Biochemist: Which surface does this 86-residue minibinder cover on its target, an Hsp20/alpha crystallin family protein from Actinomycetota?

Target: MGSAEEDLLVQYRRLEHELDRMFAELAGGGRPPRAAGMRAMADVWLADDPPRVVVQLDVAGVNPQAISVELEDDLLVVRGKRRRPTGERRVYQHAEIEWGRFERRLRVGAPVDVDAATADYDRGMLTITLPLAPRRGPETVRVNVRGDA

Starting binder: HSSSDEFSEKELKEIKKEFQRVQRQNIKENLYENIDYLEELLEEKGDELSDDMIKRIRKLIKELKALIEKIEEMDKEAEEEEKKKN

Here is the predicted structure of the unmutated complex.
């Protein structure tokens, strides 16, 4: 079951939690901004039964109809925009939510069946499923995102 | 070529090894980024931090570096396994 790999991931997640707690305690109250716009956090894993690559992105508040999912050979490109609400004047006490465009470029690392790829949006999580299969020649495929906002 | 598109157990094993190698590299990259940030924090704002926070930051840096060493050991073991197959 790959216990050494599982132990690594547990230790990594514990350290990430410790970092998050420390950043919350520092003057200013949080992690520094990573980059302009939004970064959609992602997990990528290989699943069994059936063999498939699964990509899961945290895209809460993004309109699923405006998310672009493309597979260029084995490079998955996910784009979208989380729009800041408008229509009212605001005086902020906290302004920590990241708004704007995002783009994730993720190497799949396995031959996949691009025609069988699916993308499902549920409660702010985008799940892209890429069944394994021998890849036909170079191509780009747009995957339809399913689900409600 | 009907159902022959399915992957053999050997091919799946090789794909899994590559996934694990890539994950280790991604984790290592994130660890280096966090170390760099923490070291810059100590250099630029160390005088503004409490002694307890400085100790905690230094301990975190040490733990991050230890996990990198663990990843490098895992990479070495994987490379040695590949040499035995050749």
């Amino acid at each position: 079951m790959g216990s050494a790999e599982e132990d690594l991931l547990v230790q990594y997640r514990r350290l990430e939690h410790e970092l998050d707690r420390m950043f919350a305690e520092l003057a200013g109250g949080g992690r520094p901004p990573r980059a302009a716009g939004m970064r959609a956090m992602a997990d990528v894993w290989l699943a069994d039964d059936p063999p498939r690559v699964v990509v899961q992105l945290d895209v809460a508040g993004v309109n699923p109809q405006a998310i672009s999912v493309e597979l260029e050979d084995d490079l998955l490109v996910v784009r979208g925009k989380r729009r800041r609400p408008t229509g009212e004047r605001r005086v902020y006490q906290h302004a920590e939510i990241e708004w704007g465009r995002f783009e994730r470029r993720l190497r799949v690392g396995a031959p996949v069946d691009v025609d069988a790829a699916t993308a499902d949006y549920d409660r702010g999580m985008l799940t892209i499923t890429l069944p394994l299969a021998p890849r036909r020649g170079p191509e780009t495929v747009r995957v339809n995102v399913r689900g409600d906002a | 070529h009907s159902s022959s598109d399915e992957f053999s157990e050997k091919e799946l094993k090789e794909i899994k090894k590559e996934f694990q190698r890539v994950q280790r590299q991604n984790i290592k990259e994130n660890l280096y980024e966090n170390i760099d940030y923490l070291e810059e924090l100590l250099e630029e704002k160390g005088d503004e931090l409490s002694d307890d926070m400085i100790k905690r930051i230094r301990k975190l840096i040490k733990e991050l570096k230890a996990l990198i060493e663990k990843i490098e050991e895992m990479d070495k073991e994987a490379e040695e396994e590949e040499k035995k197959k050749n």

Structural biologist: Its two helices cover the largely hydrophobic face of the target's N-terminal helix, and its first helix and leading loop reach a neighbouring patch of strands and loops. Every structure and binding effect we discuss is predicted by computation, not measured.

Biochemist: Each round makes replacements in the best binder so far, the incumbent. What happens with F7H, Y37L, R56H and E63R?

Structural biologist: Binder Phe7 rests on target Pro111 and Leu132 to Pro134, and Tyr37 on Phe23 and Pro32. Arg56 pairs with target Glu25, while Glu63 sits near Glu18. Predicted binding is essentially unchanged, so the starting design stays. Arg63 gains a salt bridge to target Glu18, perhaps offsetting the lost Glu25 pairing and thinner packing.

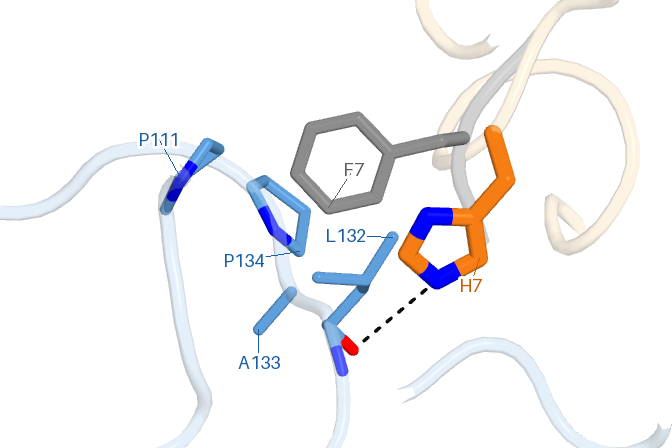
F7H beside target Pro111 and Leu132 to Pro134, with the old side chain gray, the new orange and target residues blue. Dashes in these pictures mark polar contacts in a single prediction; the discussion ignores those that don't recur across predictions.

Biochemist: And F7P with I57V?

Structural biologist: Binder Phe7 covers that loop patch, and Ile57, in the second helix, meets target Met22. The variant scores level with the incumbent and is set aside. Pro7 keeps only target Leu132 and Val57 grazes Met22, suggesting that some bulk is dispensable.

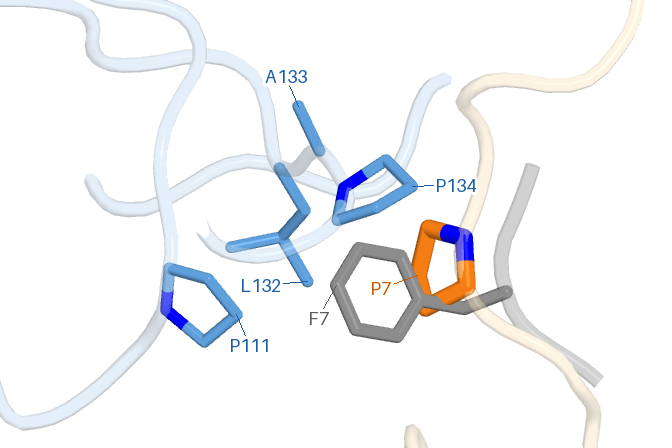
F7P with target Pro111, Leu132, Ala133 and Pro134.

Biochemist: What about F19L and Q23S in the first helix?

Structural biologist: Binder Phe19 nestles against target Trp45, Leu46, Val53, Val108 and Gly109; Gln23 skims Glu5 and Leu9. Computed binding hardly moves, and neither replacement is kept. Ser23 makes no lasting contact, but Leu19 retains target Leu46 and Val53, which may suffice.

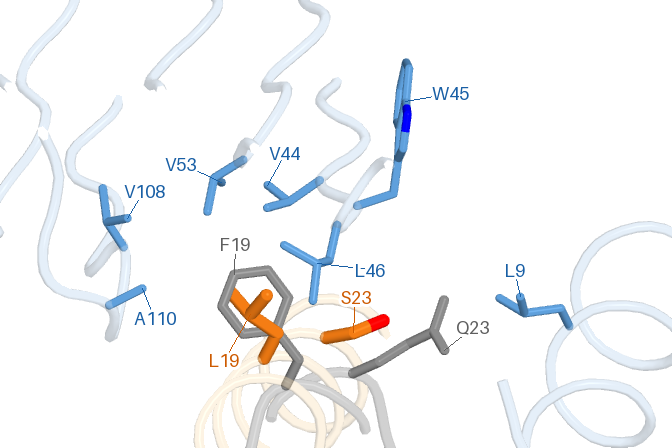
F19L and Q23S near target Leu9, Trp45, Leu46 and Val53.

Biochemist: How do L12H and R24K fare?

Structural biologist: Binder Leu12 brushes target Pro51 and Leu132, while Arg24 pairs with Glu5 and leans on Leu8. Predicted affinity holds steady, so the incumbent stays. Lys24 loses the salt bridge, though a new one between binder Glu33 and target Arg34 may compensate.

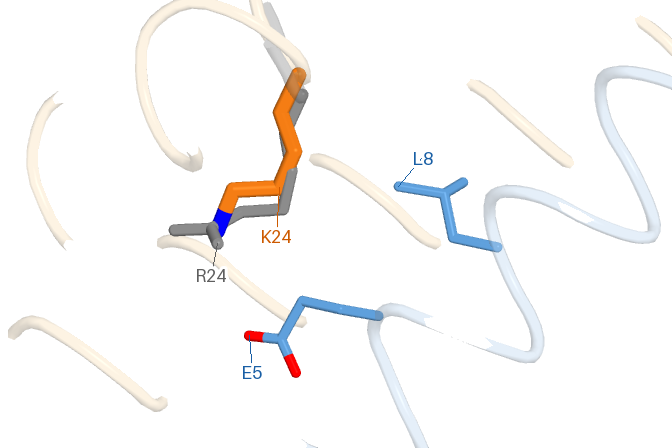
R24K beside target Glu5 and Leu8.

Biochemist: What do L12W, M53F and L64D do?

Structural biologist: Binder Leu12 scarcely reaches the target; Met53 lies on target Met22 and Leu26, and Leu64 on Leu15. The modelled interaction gets stronger, and all three carry forward. Trp12 spreads over target Leu46, Asp48 and Leu132, Phe53 keeps the methionine's partners, and Asp64 largely leaves Leu15. The broad indole plausibly covers unused surface, but its contribution isn't isolated.

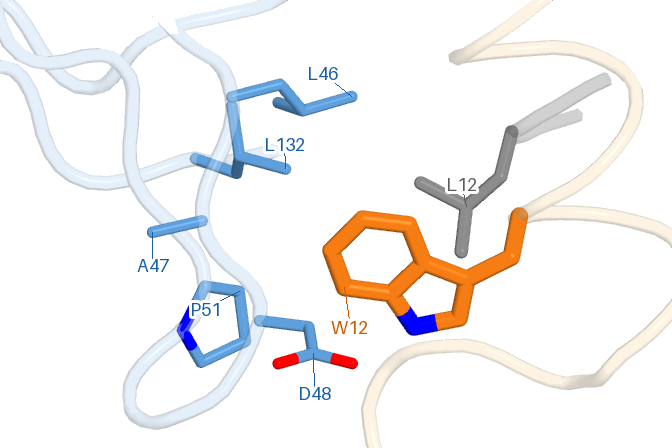
L12W among target Leu46, Asp48, Pro51 and Leu132.

Biochemist: Next, Y37F, L49M, R56F and I71L?

Structural biologist: Binder Tyr37 now contacts target Phe23 and Arg34, Leu49 grazes Leu26, Arg56 pairs with Glu25, and Ile71 meets Leu8. Computed binding goes down sharply, so all are dropped. Phe56 trades its salt bridge for packing against target Met22, and binder Arg24 loses target Glu5 too. Losing both charge pairs may explain the fall.

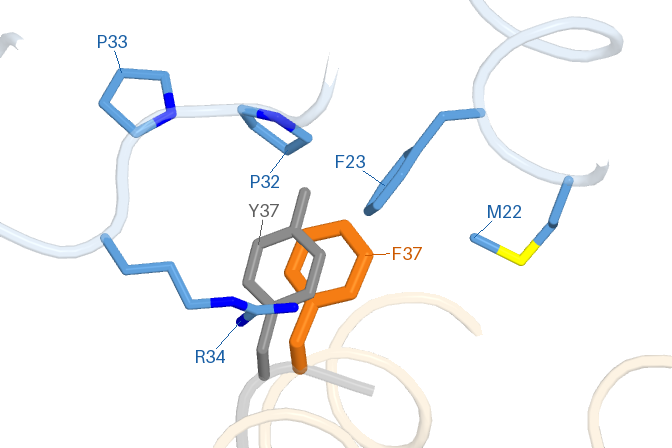
Y37F near target Phe23, Pro32 and Arg34.

Biochemist: And F7K, K16R, K70R and I71V?

Structural biologist: Binder Phe7 sits on target Pro51, Leu132 and Ala133, and Ile71 on Leu8; both lysines make only glancing contacts. Predicted binding is reduced, and the incumbent stands. Val71 still reaches target Leu8, but Lys7, unlike the earlier histidine and proline, leaves its patch entirely. A charge probably suits that nonpolar surface poorly.

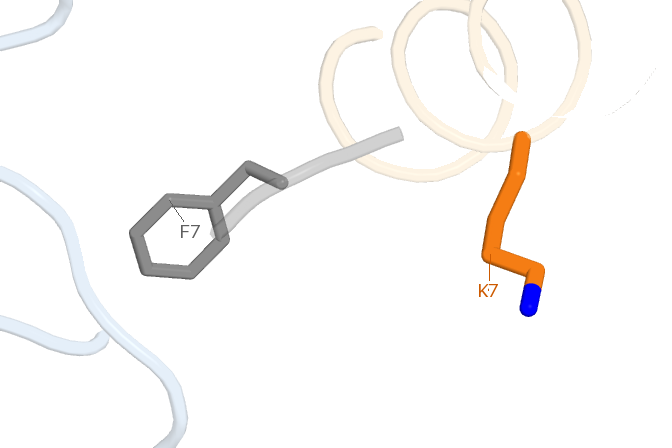
F7K, with the old binder laid onto the new pose and no target residue close enough to draw.

Biochemist: What comes of Y37H with M74K?

Structural biologist: Binder Tyr37 touches target Phe23 and Arg34, and Met74 covers Ala4, Glu5 and Leu8. The modelled interaction is about as strong, and neither is adopted. His37 has no steady partner and Lys74 keeps only target Leu8; fresh packing by binder Lys16 and Lys70 may make up the difference.

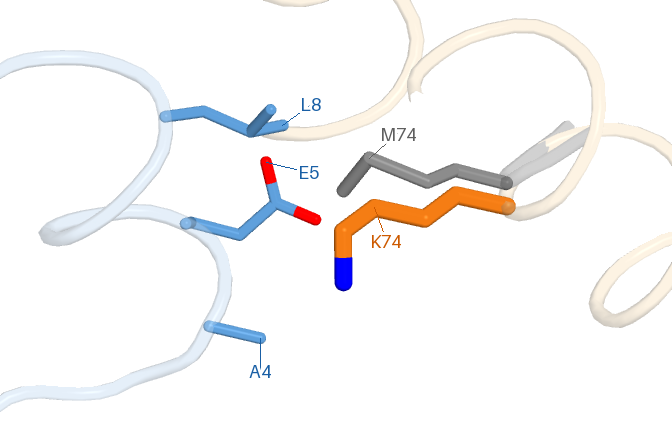
M74K beside target Ala4, Glu5 and Leu8.

Biochemist: How about K13F, N26A and D64S?

Structural biologist: Binder Lys13 has no regular partner, Asn26 hydrogen-bonds to the backbone of target Arg107, and Asp64 skims Leu15. Predicted affinity barely changes, leaving the incumbent in place. Phe13 finds no contact and Ala26 gives up the hydrogen bond, which therefore seems nonessential.

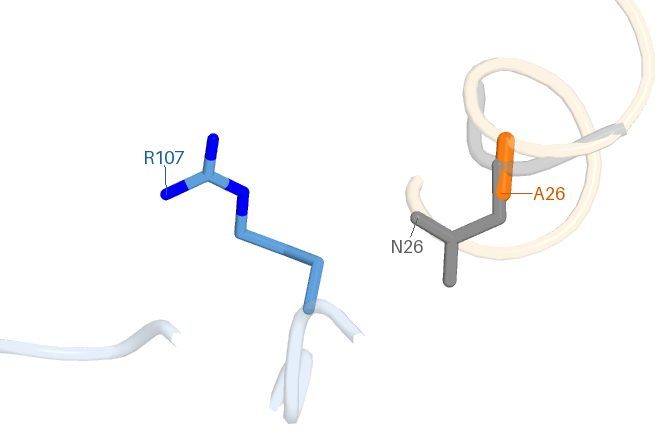
N26A next to target Arg107.

Biochemist: What follows from N30E, L38Y, I57E and M74N?

Structural biologist: Binder Asn30 hydrogen-bonds to target Tyr12 and Glu16, while Leu38, Ile57 and Met74 meet target Leu19, Met22 and Leu8, respectively. This variant scores far below the incumbent and is discarded. The binder shifts, with Glu30 pairing with target Arg39 and Arg104, and Glu57 with Arg34. Making hydrophobic contact residues more polar likely costs more than those salt bridges return.

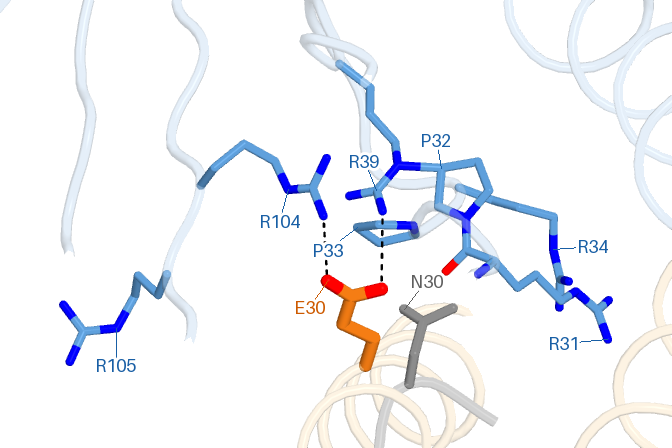
N30E with target Arg34, Arg39 and Arg104.

Biochemist: And E18Q with L41H?

Structural biologist: Binder Glu18 just reaches target Gly109, as Leu41 does Phe23. Computed binding stays much the same, and so the incumbent remains. His41 settles against target Phe23, apparently too peripheral a gain to matter.

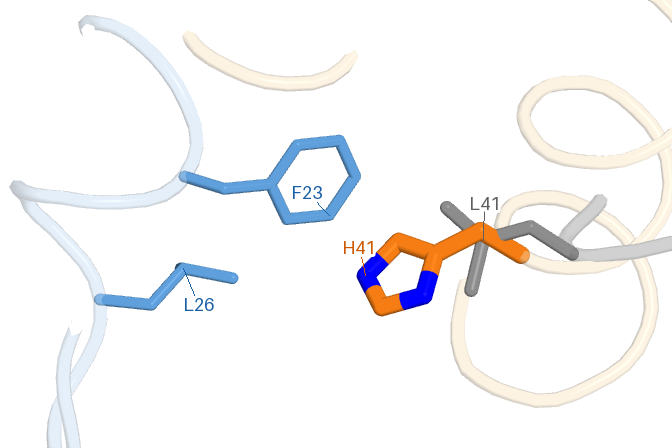
L41H beside target Phe23 and Leu26.

Biochemist: What about Q23M, N34K, E43K and L60H?

Structural biologist: Binder Gln23 touches target Leu9, Asn34 hydrogen-bonds to Glu16 and Arg34, and Leu60 lies on Leu15 and Leu19; Glu43 has no steady contact. Predicted affinity increases, and all four enter the incumbent. Met23 spans target Glu5, Leu8 and Leu9, Lys34 forms a salt bridge with Glu16, and His60 keeps the leucine's partners while hydrogen-bonding to Glu18. Wider packing and polar partners for the acids may both help.

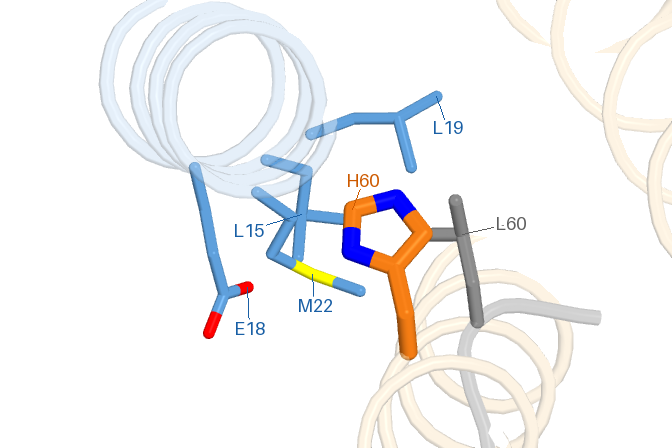
L60H among target Leu15, Glu18, Leu19 and Met22.

Biochemist: How do K16E and N30D turn out?

Structural biologist: Binder Lys16 grazes target Leu46, and Asn30 lies against Tyr12, hydrogen-bonding to it. Predicted binding is improved, so both are retained. The new side chains make the same contacts, and binder Asn26 regains its bond to the target's Arg107 backbone. The contacts offer little explanation beyond that.

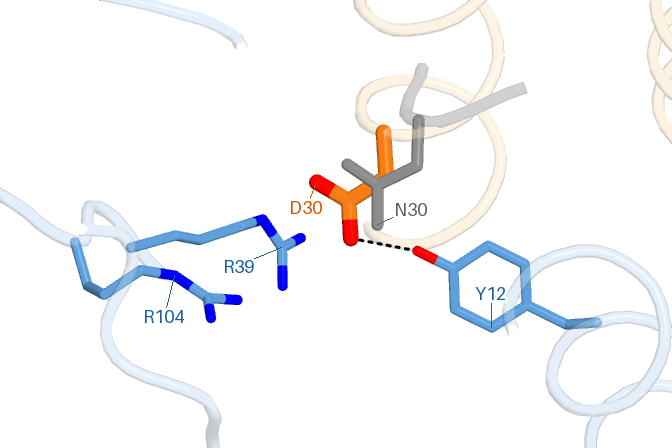
N30D with target Tyr12, Arg39 and Arg104.

Biochemist: Then D30Q, I57V and L67F?

Structural biologist: Binder Asp30 bonds to target Tyr12, Ile57 meets Met22, and Leu67 sits among Leu8, Gln11, Tyr12 and Leu15. The modelled interaction gets weaker, and none is kept. All three retain their partners, but binder His60 loses its bond to target Glu18. Since I57V is tolerated in round two, crowding by Phe67 or removal of Asp30's charge seems likelier to blame.

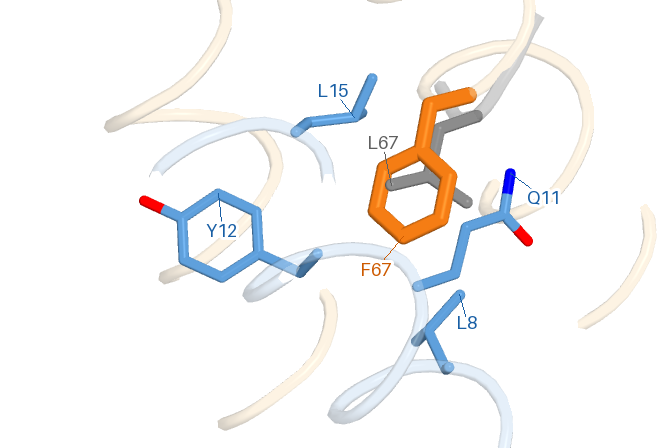
L67F among target Leu8, Gln11, Tyr12 and Leu15.

Biochemist: What happens with I15A and Y37A?

Structural biologist: Binder Ile15 contacts target Leu46, Pro111 and Leu132; Tyr37 bonds to the Pro32 backbone and leans on Arg34. Predicted affinity decreases, so the incumbent holds. Ala15 hardly reaches its patch and Ala37 touches only target Pro33. Methyl groups are probably too small at one or both sites.

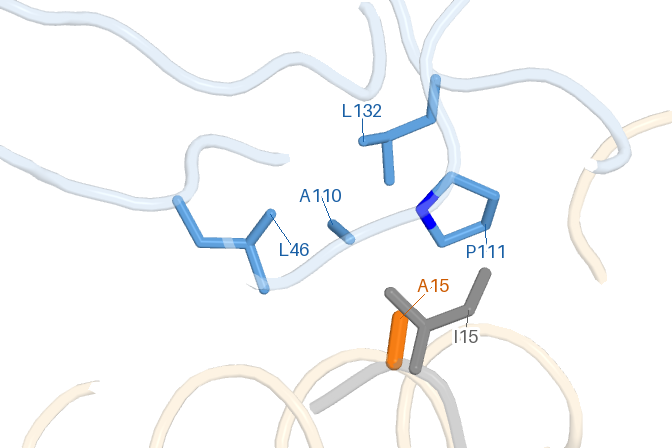
I15A near target Leu46, Pro111 and Leu132.

Biochemist: And D5N with Y37H?

Structural biologist: Binder Asp5, in the leading loop, has no stable contact, and Tyr37 engages target Pro32 and Arg34. Computed binding goes up, making this the incumbent. Asn5 brushes target Pro51 and Pro134, His37 rests on Pro33 and Arg34, and binder Leu38 and Leu41 also gain Pro33. A snugger fit to that loop may help, but Y37H brings no gain in round eight, so its context or D5N seems to matter.

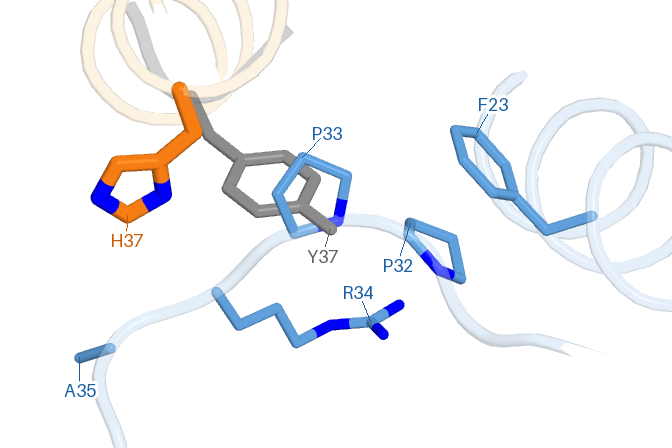
Y37H beside target Phe23 and Pro32 to Ala35.

Biochemist: What do R24E and L38F bring?

Structural biologist: Binder Arg24 pairs with target Glu5, and Leu38 fits between Leu19, Phe23 and Pro33. Predicted binding is greatly reduced, and both are rejected. Glu24 faces the like charge of target Glu5, while Phe38 and His37 lose Pro33. Merely losing the salt bridge is tolerated in round four, which points to repulsion, the bulky ring, or both.

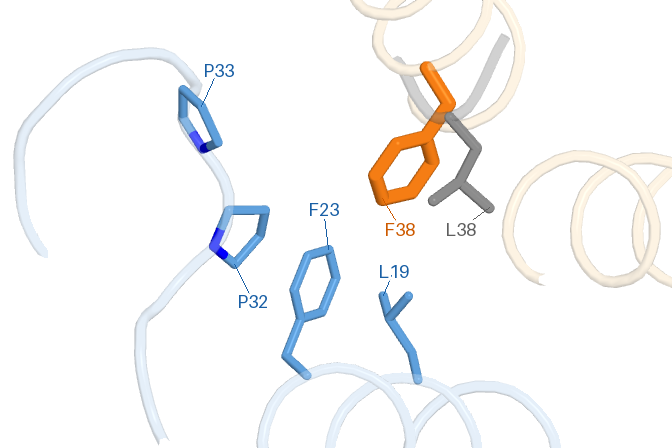
L38F among target Leu19, Phe23, Pro32 and Pro33.

Biochemist: How about F19L, I27V, H37V and F53Y?

Structural biologist: Binder Phe19 covers target Val44 to Leu46 and Val53, and Ile27 meets Leu8 and Tyr12. His37 lies on target Pro33 and Arg34, and Phe53 on Met22, Phe23 and Leu26. The modelled interaction gets much weaker; the incumbent stays. Leu19 keeps only target Leu46, Val27 only Tyr12, Val37 merely grazes Pro32, and Tyr53 loses Phe23. With F19L tolerated earlier, accumulated packing losses are the likely cause.

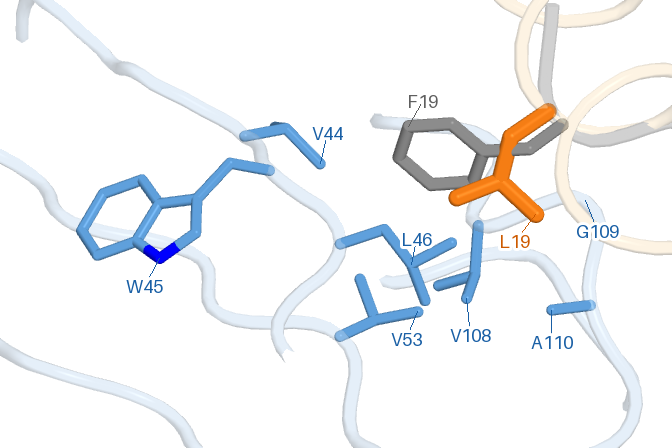
F19L with target Val44, Trp45, Leu46, Val53 and Gly109.

Biochemist: And Q20N, H60K and M74K?

Structural biologist: Binder Gln20 touches target Glu5, His60 bonds to Glu18, and Met74 covers Ala4, Glu5 and Leu8. The result scores far below the incumbent and is dropped. Asn20 keeps its contact, Lys60 bonds to the target's Leu15 backbone instead of Glu18, and Lys74 only skims Ala4. Binder Leu38 and Leu41 also lose target Pro33. These losses may add up, since M74K is tolerated in round eight.

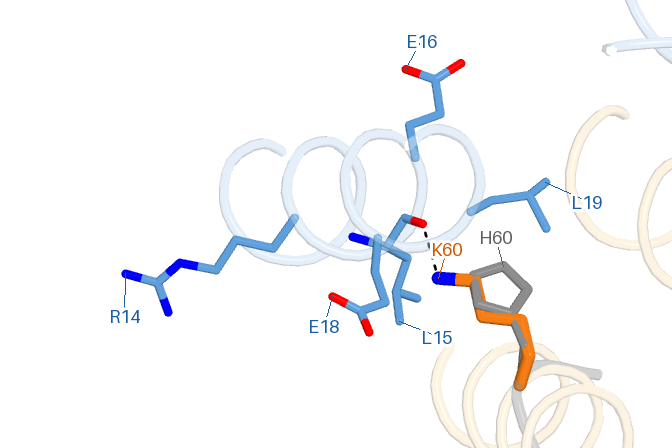
H60K near target Leu15, Glu18 and Leu19.

Biochemist: Which design is best overall, and what does this target want from a binder?

Structural biologist: The design from round sixteen, which scores far above the start and has a confidently predicted interface. It carries D5N, L12W, K16E, Q23M, N30D, N34K, Y37H, M53F, L60H and L64D.

Final binder: HSSSNEFSEKEWKEIEKEFQRVMRQNIKEDLYEKIDHLEELLKEKGDELSDDFIKRIRKHIKEDKALIEKIEEMDKEAEEEEKKKN

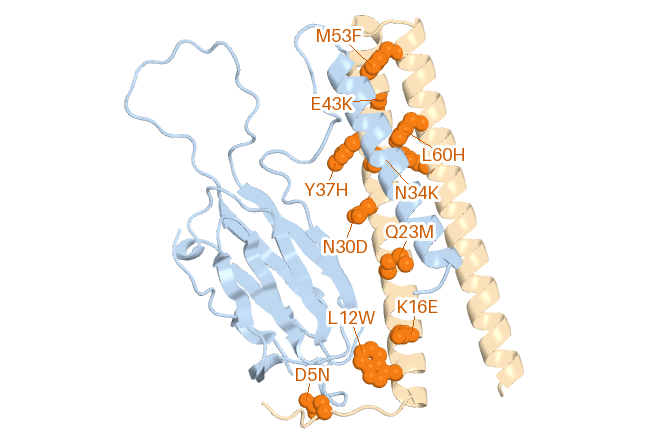
The final complex, target pale blue and binder pale orange, with side chains that differ from the start as orange spheres.

The predictions favor hydrophobic coverage of two surfaces. Binder Phe7, Trp12, Ile15 and Phe19 cover the patch around target Leu46 and Leu132. Binder Met23, Ile27, Leu31, Leu38, Phe53, Leu67, Ile71 and Met74 follow the target's helix from Ala4 to Leu26, with His37 and Leu41 against its Pro33 loop.

Along the edges they favor complementary polar groups: binder Arg24, Lys34 and Arg56 opposite target Glu5, Glu16 and Glu25, and hydrogen bonds from binder Asp30 and His60 to target Tyr12 and Glu18.

Because the replacements come in groups, the cautions are inferences. The predictions disfavor an acid at binder position 24, lysine at 7 or 60, aromatic rings at 38 or 67, and shrinking or making polar several central packing residues at once.